Biochemist: The surface this binder covers on TsaE, a tRNA threonylcarbamoyladenosine biosynthesis protein from a Candidatus Saccharibacteria bacterium, includes a helix, neighbouring loops and a little strand.

The target sequence is: MKVINSADEMKAFGARVGLLARGGEMIELIGDVGTGKTTFTKGLGAGLQVDDDVQSPSFTISREYAARDGLELHHYDFYRLNDPGVVKYELAESIANPQAVTVVEWGETARDVLPADRISFVFRYGPESDIRQCEITIPEKYNYLKEIDQ

The starting design, a 69-residue minibinder, is: SEKERLMARLAEMAGNPGYTDEEILQEVRESPLSTDGQMDAINRVADKVPDNPRMIRRLLKAHKAIAAQ

A model of the two together, with the target as the first chain:
């Protein structure tokens, strides 16, 4: 369980993940509105040196960004969908792409498509209004990321 | 049913390069189904052609357009 004390600290946390990313990561972000998923993802984009401003894809379902070293950031948001439907095929292509760092918000309806050995960040509100808590799951295949769980 | 009629029409149109993506989208929009029903019809056609990436991409484009409205 990691404690995050501010929006700046959440962004820095995401940036550490982005700096260590090698491509091929599948990351699920879990948590309610306002727990920090988008702030984390903006940090992740910064660590990946994404050229564009990273924003929640919400109504556009997904967005792709060019990143450092030929990597790509593929960002999905299933908030508006009861059924991932045909979008699951796009997501499967992202997950299979060794140059892609794939991030899924609100992925409950698409969980059957997500690989079992995926990176998971569960964000919760802490005991005080500006505090967040994060439960981190990093599969062995991503052991180079385990230092973020400090 | 209207959903089955739309599904058959989408399979025909998405599999035929003679139809444009705009024509496919218009066919979906003109159906009497609710927005959820229209998206479900697209999804059910996609499930029948998982090995046809060209049809999948065309159906995905229509689905995203319907979801965004």
């Amino acid at each position: 369980m990691k404690v995050i004390n501010s929006a700046d600290e959440m962004k820095a946390f995401g940036a550490r993940v982005g700096l260590l990313a090698r491509g091929g990561e599948m990351i699920e972000l879990i948590g309610d509105v306002g727990t920090g998923k988008t702030t984390f993802t903006k940090g992740l984009g910064a660590g990946l040196q994404v050229d564009d401003d990273v924003q929640s894809p919400s109504f556009t379902i997904s967005r792709e960004y060019a990143a450092r070293d030929g990597l790509e950031l593929h960002h999905y948001d299933f908030y508006r969908l009861n059924d991932p439907g045909v979008v699951k095929y796009e997501l499967a292509e992202s997950i299979a792409n060794p140059q892609a760092v794939t991030v899924v918000e609100w992925g409950e309806t698409a969980r059957d498509v997500l690989p079992a050995d995926r990176i998971s960040f569960v964000f919760r509100y802490g005991p005080e209004s500006d505090i967040r808590q994060c439960e981190i799951t990093i599969p062995e295949k991503y052991n180079y990321l385990k230092e973020i769980d400090q | 049913s209207e959903k089955e009629r739309l599904m058959a029409r989408l399979a025909e149109m998405a599999g035929n390069p003679g139809y444009t993506d705009e024509e496919i989208l218009q066919e979906v929009r003109e159906s009497p189904l609710s927005t959820d029903g229209q998206m479900d019809a697209i999804n059910r056609v996609a499930d029948k052609v998982p090995d046809n990436p060209r049809m999948i991409r065309r159906l995905l484009k229509a689905h995203k357009a319907i979801a965004a409205q």

How do they meet?

Structural biologist: Every structure and outcome here is computed, and none reflects a measured affinity. The binder's third and fourth helices lie against the target's Leu81, Val86, Val87 and Tyr89, and form salt bridges with its Asp83, Lys88 and Glu90. Each variant is compared with the incumbent, the best design so far.

Biochemist: What does Ala46Tyr do in the binder's third helix?

Structural biologist: It is predicted to weaken binding greatly. Ala46 rests against the target's Val86, and with tyrosine there the binder cannot be placed with confidence. A space that suits a methyl group probably cannot take an aromatic ring.

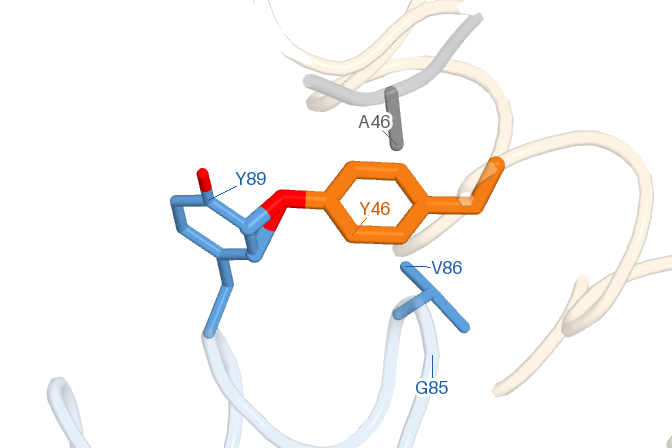
Ala46Tyr beside target Gly85, Val86 and Tyr89, with the old side chain gray, the new one orange and target residues blue. Dashes in these pictures mark polar contacts in a single prediction; the discussion ignores those that don't recur across predictions.

Biochemist: And Ile42Tyr, a turn earlier?

Structural biologist: This replacement is predicted to diminish binding sharply. Ile42 only grazes the target's Val86, yet the variant has no reliable docking. So slight a contact does not explain the loss, which may involve the binder's own packing.

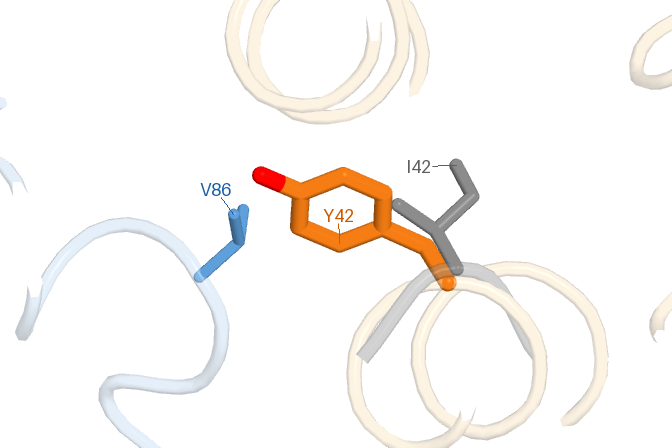
Ile42Tyr, overlaid on the earlier design's pose, near target Val86.

Biochemist: What about Ala46Ile/Arg57Glu, with one replacement in each contacting helix?

Structural biologist: Together they are predicted to weaken binding severely. Ala46 touches the target's Val86 and Arg57 just brushes its Glu93, but afterwards the binding arrangement is uncertain. Isoleucine could crowd the valine, or the glutamates could repel each other; the pair cannot separate these effects.

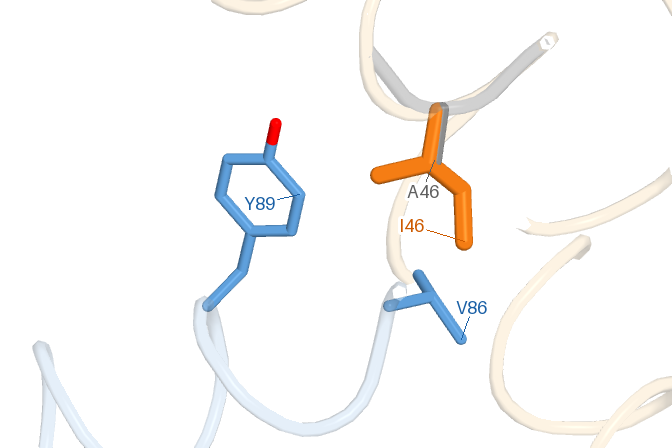
Ala46Ile, overlaid on the earlier design's pose, with target Val86 and Tyr89.

Biochemist: How does Asp47Pro fare?

Structural biologist: Binding is predicted to diminish greatly. Asp47 forms a salt bridge with the target's Lys88 and a hydrogen bond to its Tyr89, whereas the variant finds no convincing placement. Proline can supply neither interaction and, lacking a backbone amide hydrogen, probably disturbs the third helix.

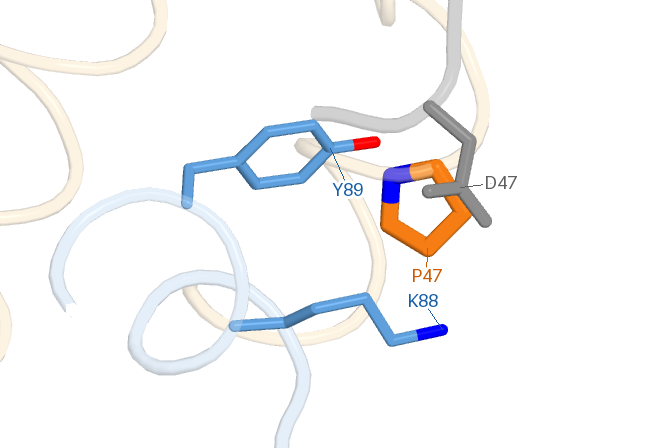
Asp47Pro with target Lys88 and Tyr89.

Biochemist: In the fourth helix, what comes of His63Asn?

Structural biologist: It is predicted to weaken binding. His63 lies against the target's Leu81 and Val86, and with asparagine the modelled complex becomes unreliable. A short polar amide seems a poor partner for those aliphatic side chains.

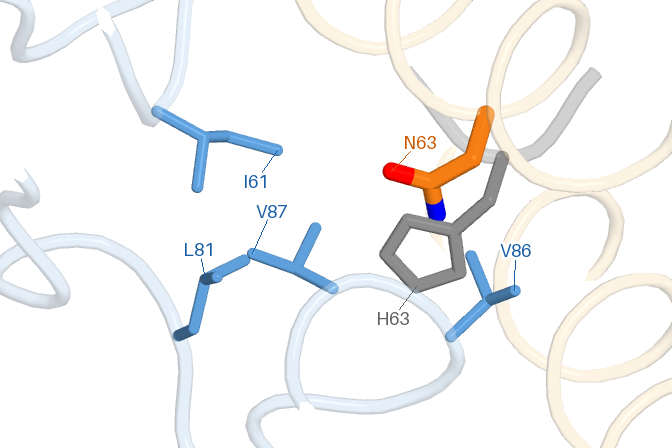
His63Asn among target Ile61, Leu81, Val86 and Val87.

Biochemist: And His63Phe?

Structural biologist: That is predicted to boost binding greatly, and this variant becomes the incumbent. Phenylalanine keeps the contacts with the target's Leu81 and Val86 and also reaches its Ile61 and Val87. These residues form a hydrophobic patch, which a nonpolar ring can presumably cover without the cost of burying histidine's nitrogens.

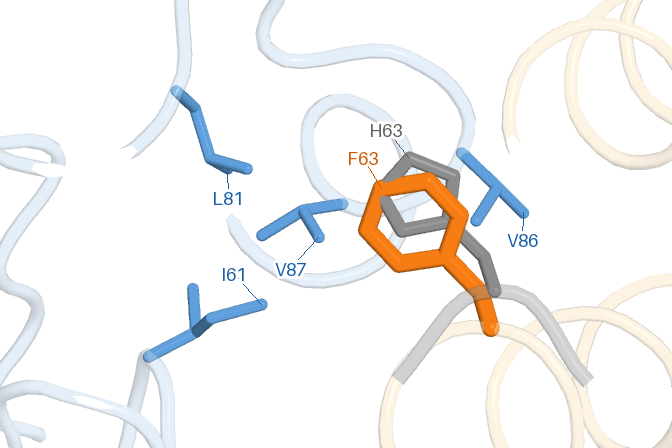
His63Phe among target Ile61, Leu81, Val86 and Val87.

Biochemist: What happens with Ala67Phe, one turn further along?

Structural biologist: It is predicted to strengthen binding, and it is carried forward with Phe63. Alanine scarcely reaches the target's Phe59 and Ile61, while the ring settles against both, as well as its Arg80 and Leu81. The gain likely comes from covering loop surface that a methyl group leaves open.

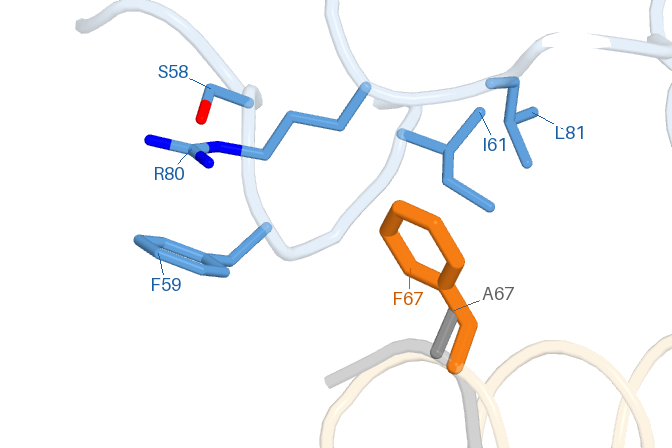
Ala67Phe with target Ser58, Phe59, Ile61, Arg80 and Leu81.

Biochemist: What is the effect of Leu60Pro in the same helix?

Structural biologist: Proline is predicted to diminish binding drastically. Leu60 contacts the target's Val86, Val87 and Glu90, and the variant has no dependable bound position. Proline probably distorts the helix that presents both new phenylalanines.

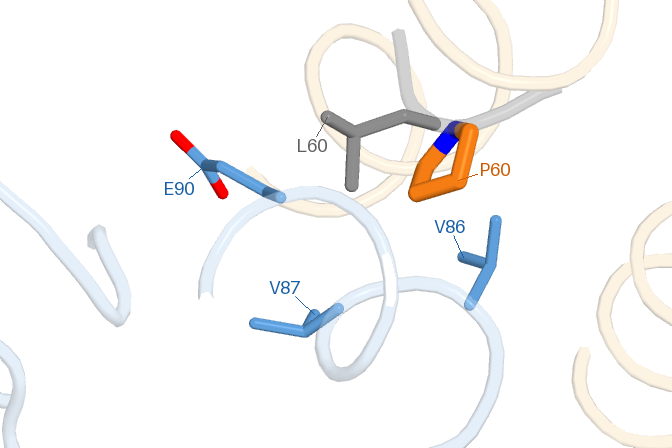
Leu60Pro, overlaid on the earlier design's pose, with target Val86, Val87 and Glu90.

Biochemist: How does Phe63Asn compare with the incumbent?

Structural biologist: It is predicted to weaken binding by a wide margin. Phenylalanine spans the target's Ile61, Leu81, Val86 and Val87, but asparagine retains only Val86. That supports the idea that this patch needs broad nonpolar coverage.

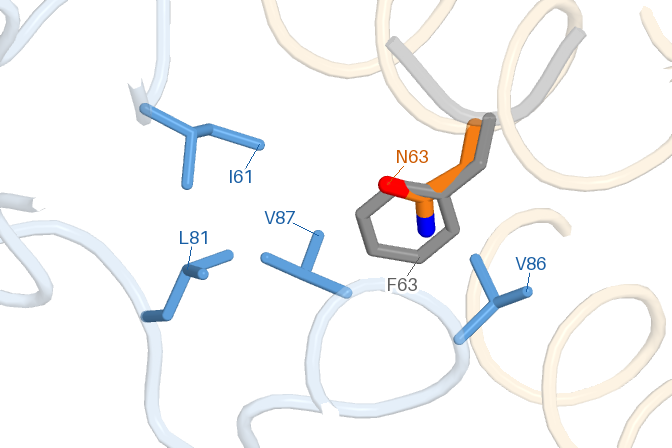
Phe63Asn with target Ile61, Leu81, Val86 and Val87.

Biochemist: Back in the third helix, what about Ala46Met?

Structural biologist: Binding is predicted to diminish steeply. Methionine touches the target's Val86 and Tyr89, as alanine does in the incumbent. However, binder Asp47 loses its bonds to target Lys88 and Tyr89, and binder Pro50 comes away from that tyrosine. Even a flexible side chain seems to wedge the surfaces apart here.

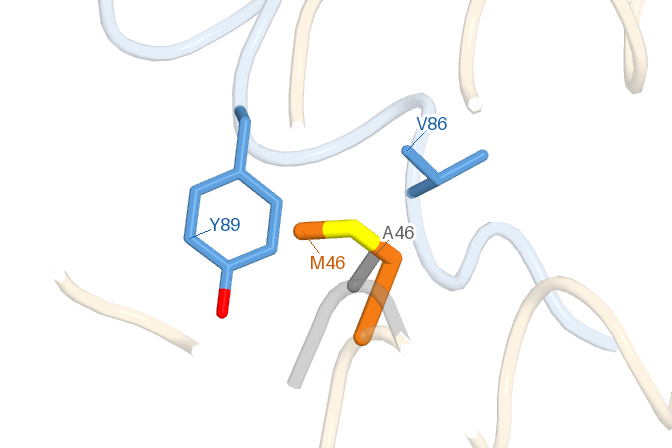
Ala46Met against target Val86 and Tyr89.

Biochemist: What does Phe63Tyr do?

Structural biologist: The added hydroxyl is predicted to weaken binding. The ring still meets the target's Ile61, Val86 and Val87, but loses Leu81. Accommodating a polar group may shift it, so an aromatic ring alone does not appear sufficient.

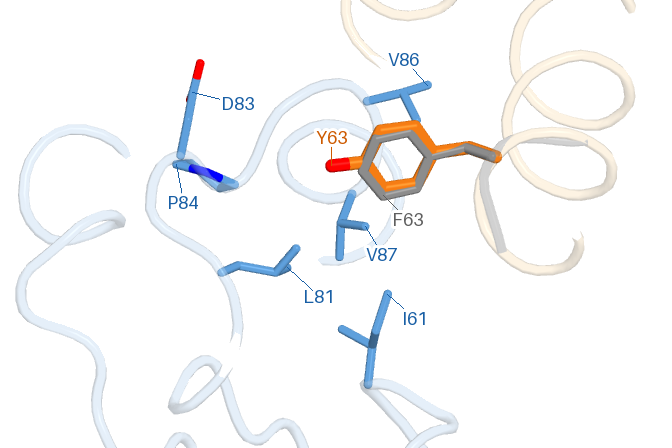
Phe63Tyr with target Ile61, Leu81, Asp83, Pro84, Val86 and Val87.

Biochemist: And Pro50Lys/Leu60Ala, in the connecting loop and fourth helix?

Structural biologist: The pair is predicted to boost binding, so both replacements join the incumbent. Lys50 leans on the target's Tyr89 as proline did, while Ala60 keeps target Val86 and Glu90 but gives up Val87. Binder Pro53 now meets target Glu93 and binder Ile56 meets target Val86, although binder Asp47 loses its salt bridge to target Lys88. A smaller residue at 60 may let the helix settle closer, but neither replacement can be credited alone.

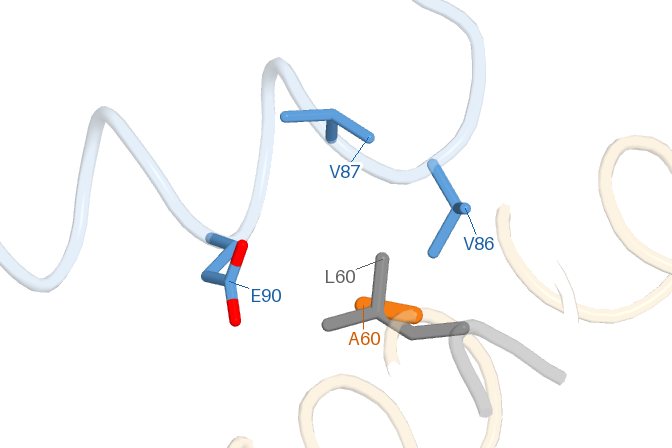
Leu60Ala with target Val86, Val87 and Glu90.

Biochemist: What follows from Lys64Ser in the fourth helix?

Structural biologist: It is predicted to diminish binding greatly. Lysine lies along the target's Ile61, donates a hydrogen bond to its Ser62 and pairs with its Glu90. Serine keeps only a glancing contact with Ile61, apparently lacking both the reach and the charge this site rewards.

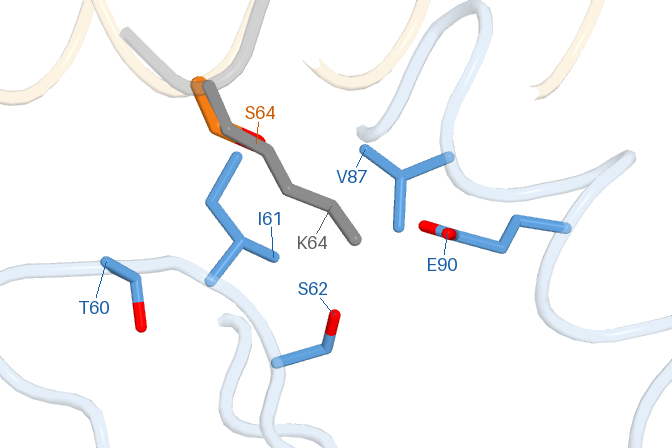
Lys64Ser with target Thr60, Ile61, Ser62, Val87 and Glu90.

Biochemist: How about Ala46Gln/Pro53Glu?

Structural biologist: This variant is predicted to weaken binding severely. Ala46 sits against the target's Val86 and Tyr89, and Pro53, at the start of the fourth helix, against its Glu93. With both replaced, no trustworthy complex emerges. Crowding at 46 would fit the earlier variants, though repulsion from target Glu93 could also contribute.

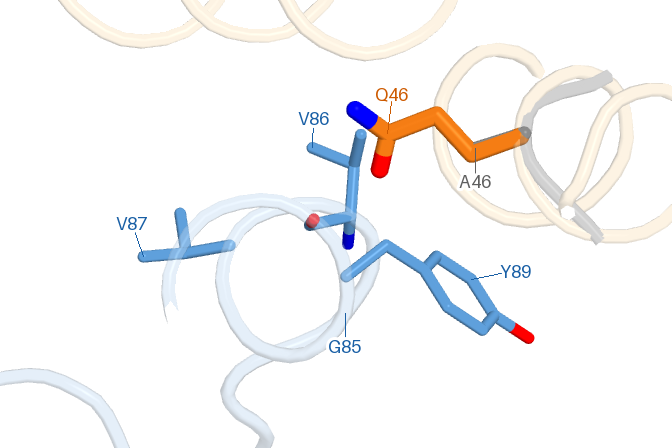
Ala46Gln, overlaid on the earlier design's pose, with target Gly85, Val86, Val87 and Tyr89.

Biochemist: Where does Lys50Ala/Phe63Asp land?

Structural biologist: These replacements are predicted to diminish binding sharply. In the incumbent, Lys50 touches the target's Tyr89 and Phe63 covers the hydrophobic patch; the variant's placement is unresolved. Burying a carboxylate in that patch should be costly, but its effect is not separated from that of shortening the lysine.

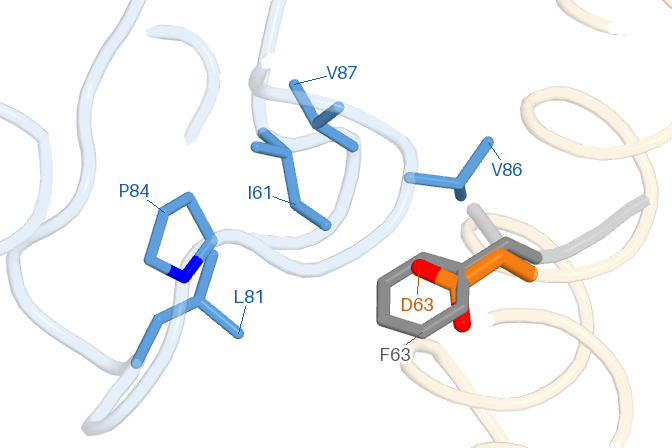
Phe63Asp with target Ile61, Leu81, Pro84, Val86 and Val87.

Biochemist: What does Ile56Asn do in the fourth helix?

Structural biologist: It is predicted to weaken binding greatly. Isoleucine fits against the target's Val86, Tyr89 and Glu90, whereas asparagine holds only Tyr89. A new salt bridge between binder Arg57 and target Glu93 apparently cannot repay the lost packing.

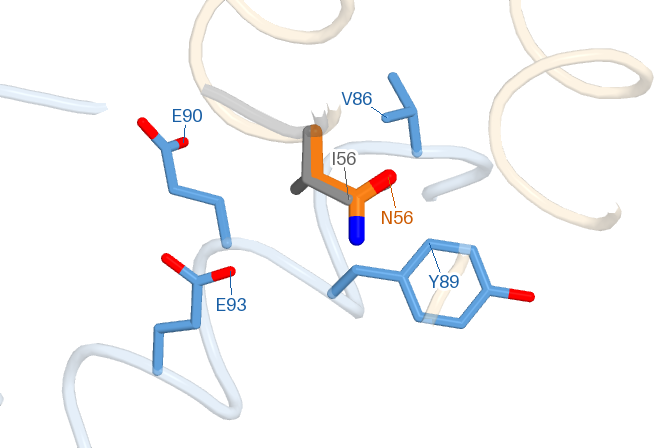
Ile56Asn with target Val86, Tyr89, Glu90 and Glu93.

Biochemist: And Ala60Arg?

Structural biologist: Arginine is predicted to diminish binding heavily. It keeps alanine's contacts with the target's Val86 and Glu90 and adds a salt bridge to that glutamate. Yet binder Ala46 parts from target Tyr89, and binder Pro53 from target Glu93. The long side chain may gain its charge pair at the expense of the surrounding fit.

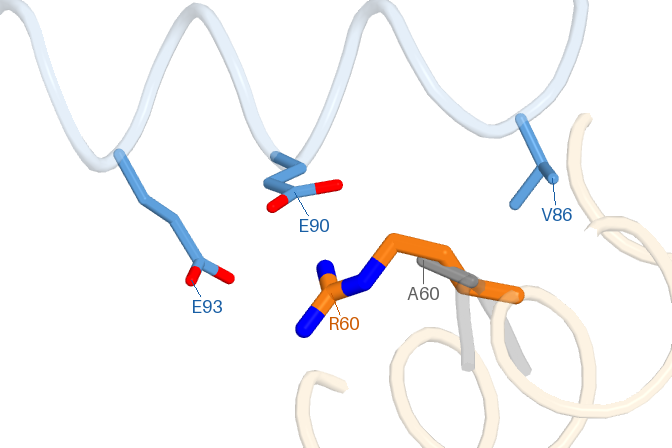
Ala60Arg with target Val86, Glu90 and Glu93.

Biochemist: How does Ile56Lys turn out?

Structural biologist: Binding is predicted to weaken drastically. Lysine retains the target's Tyr89 but loses its Val86 and Glu90. Binder Lys50, Pro53 and Ala60 also lose their respective contacts with target Tyr89, Glu93 and Glu90, although binder Arg57 again pairs with Glu93. As with asparagine, a polar group seems ill suited to this position.

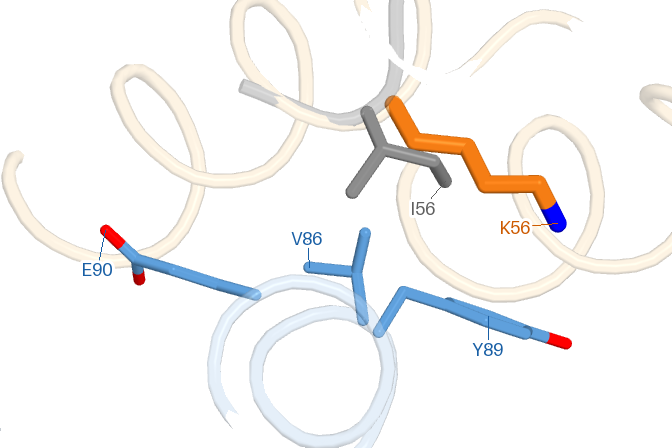
Ile56Lys with target Val86, Tyr89 and Glu90.

Biochemist: What about Leu59Arg/Phe67Ile, both in the fourth helix?

Structural biologist: The combination is predicted to diminish binding greatly. Binder Leu59 hardly meets the target's Val86, while Phe67 covers its Phe59, Ile61, Arg80 and Leu81. The variant cannot be docked reliably. Isoleucine may cover less of those loops, or arginine may upset the binder's fold.

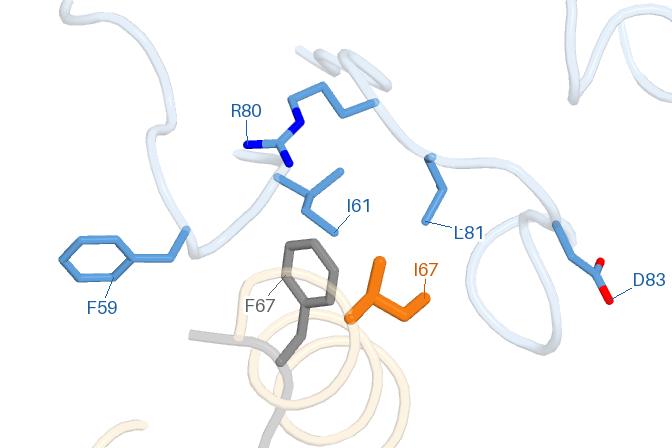
Phe67Ile with target Phe59, Ile61, Arg80, Leu81 and Asp83.

Biochemist: Which design comes out best overall?

Structural biologist: It is His63Phe/Ala67Phe/Pro50Lys/Leu60Ala, which is predicted to strengthen binding greatly over the start and has a confidently modelled interface.

Its sequence is: SEKERLMARLAEMAGNPGYTDEEILQEVRESPLSTDGQMDAINRVADKVKDNPRMIRRLAKAFKAIFAQ

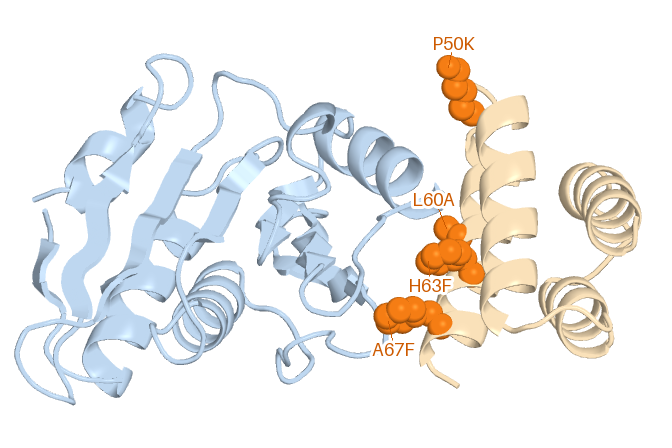
The whole final complex, with the target pale blue, the binder pale orange and side chains that differ from the start as orange spheres.

Biochemist: So what does this target want from a binder?

Structural biologist: The predictions favor phenylalanine at binder position 63, over the target's Ile61, Leu81, Val86 and Val87, and another at 67, over the adjoining loops. They favor a nonpolar isoleucine at 56 and a long, positive lysine at 64 that reaches target Ser62 and Glu90. Position 46 does best as alanine, while Ala60 and Lys50 are supported only as a pair. Binder Asn43 and Asp47 add hydrogen bonds to the target's Val86 backbone and to its Tyr89, respectively.

The predictions disfavor bulk at binder position 46, polar side chains at 56 or 63, arginine at 60, and proline within the helices at 47 or 60. On this surface, they favor preserving close packing over adding a salt bridge that comes with its loss.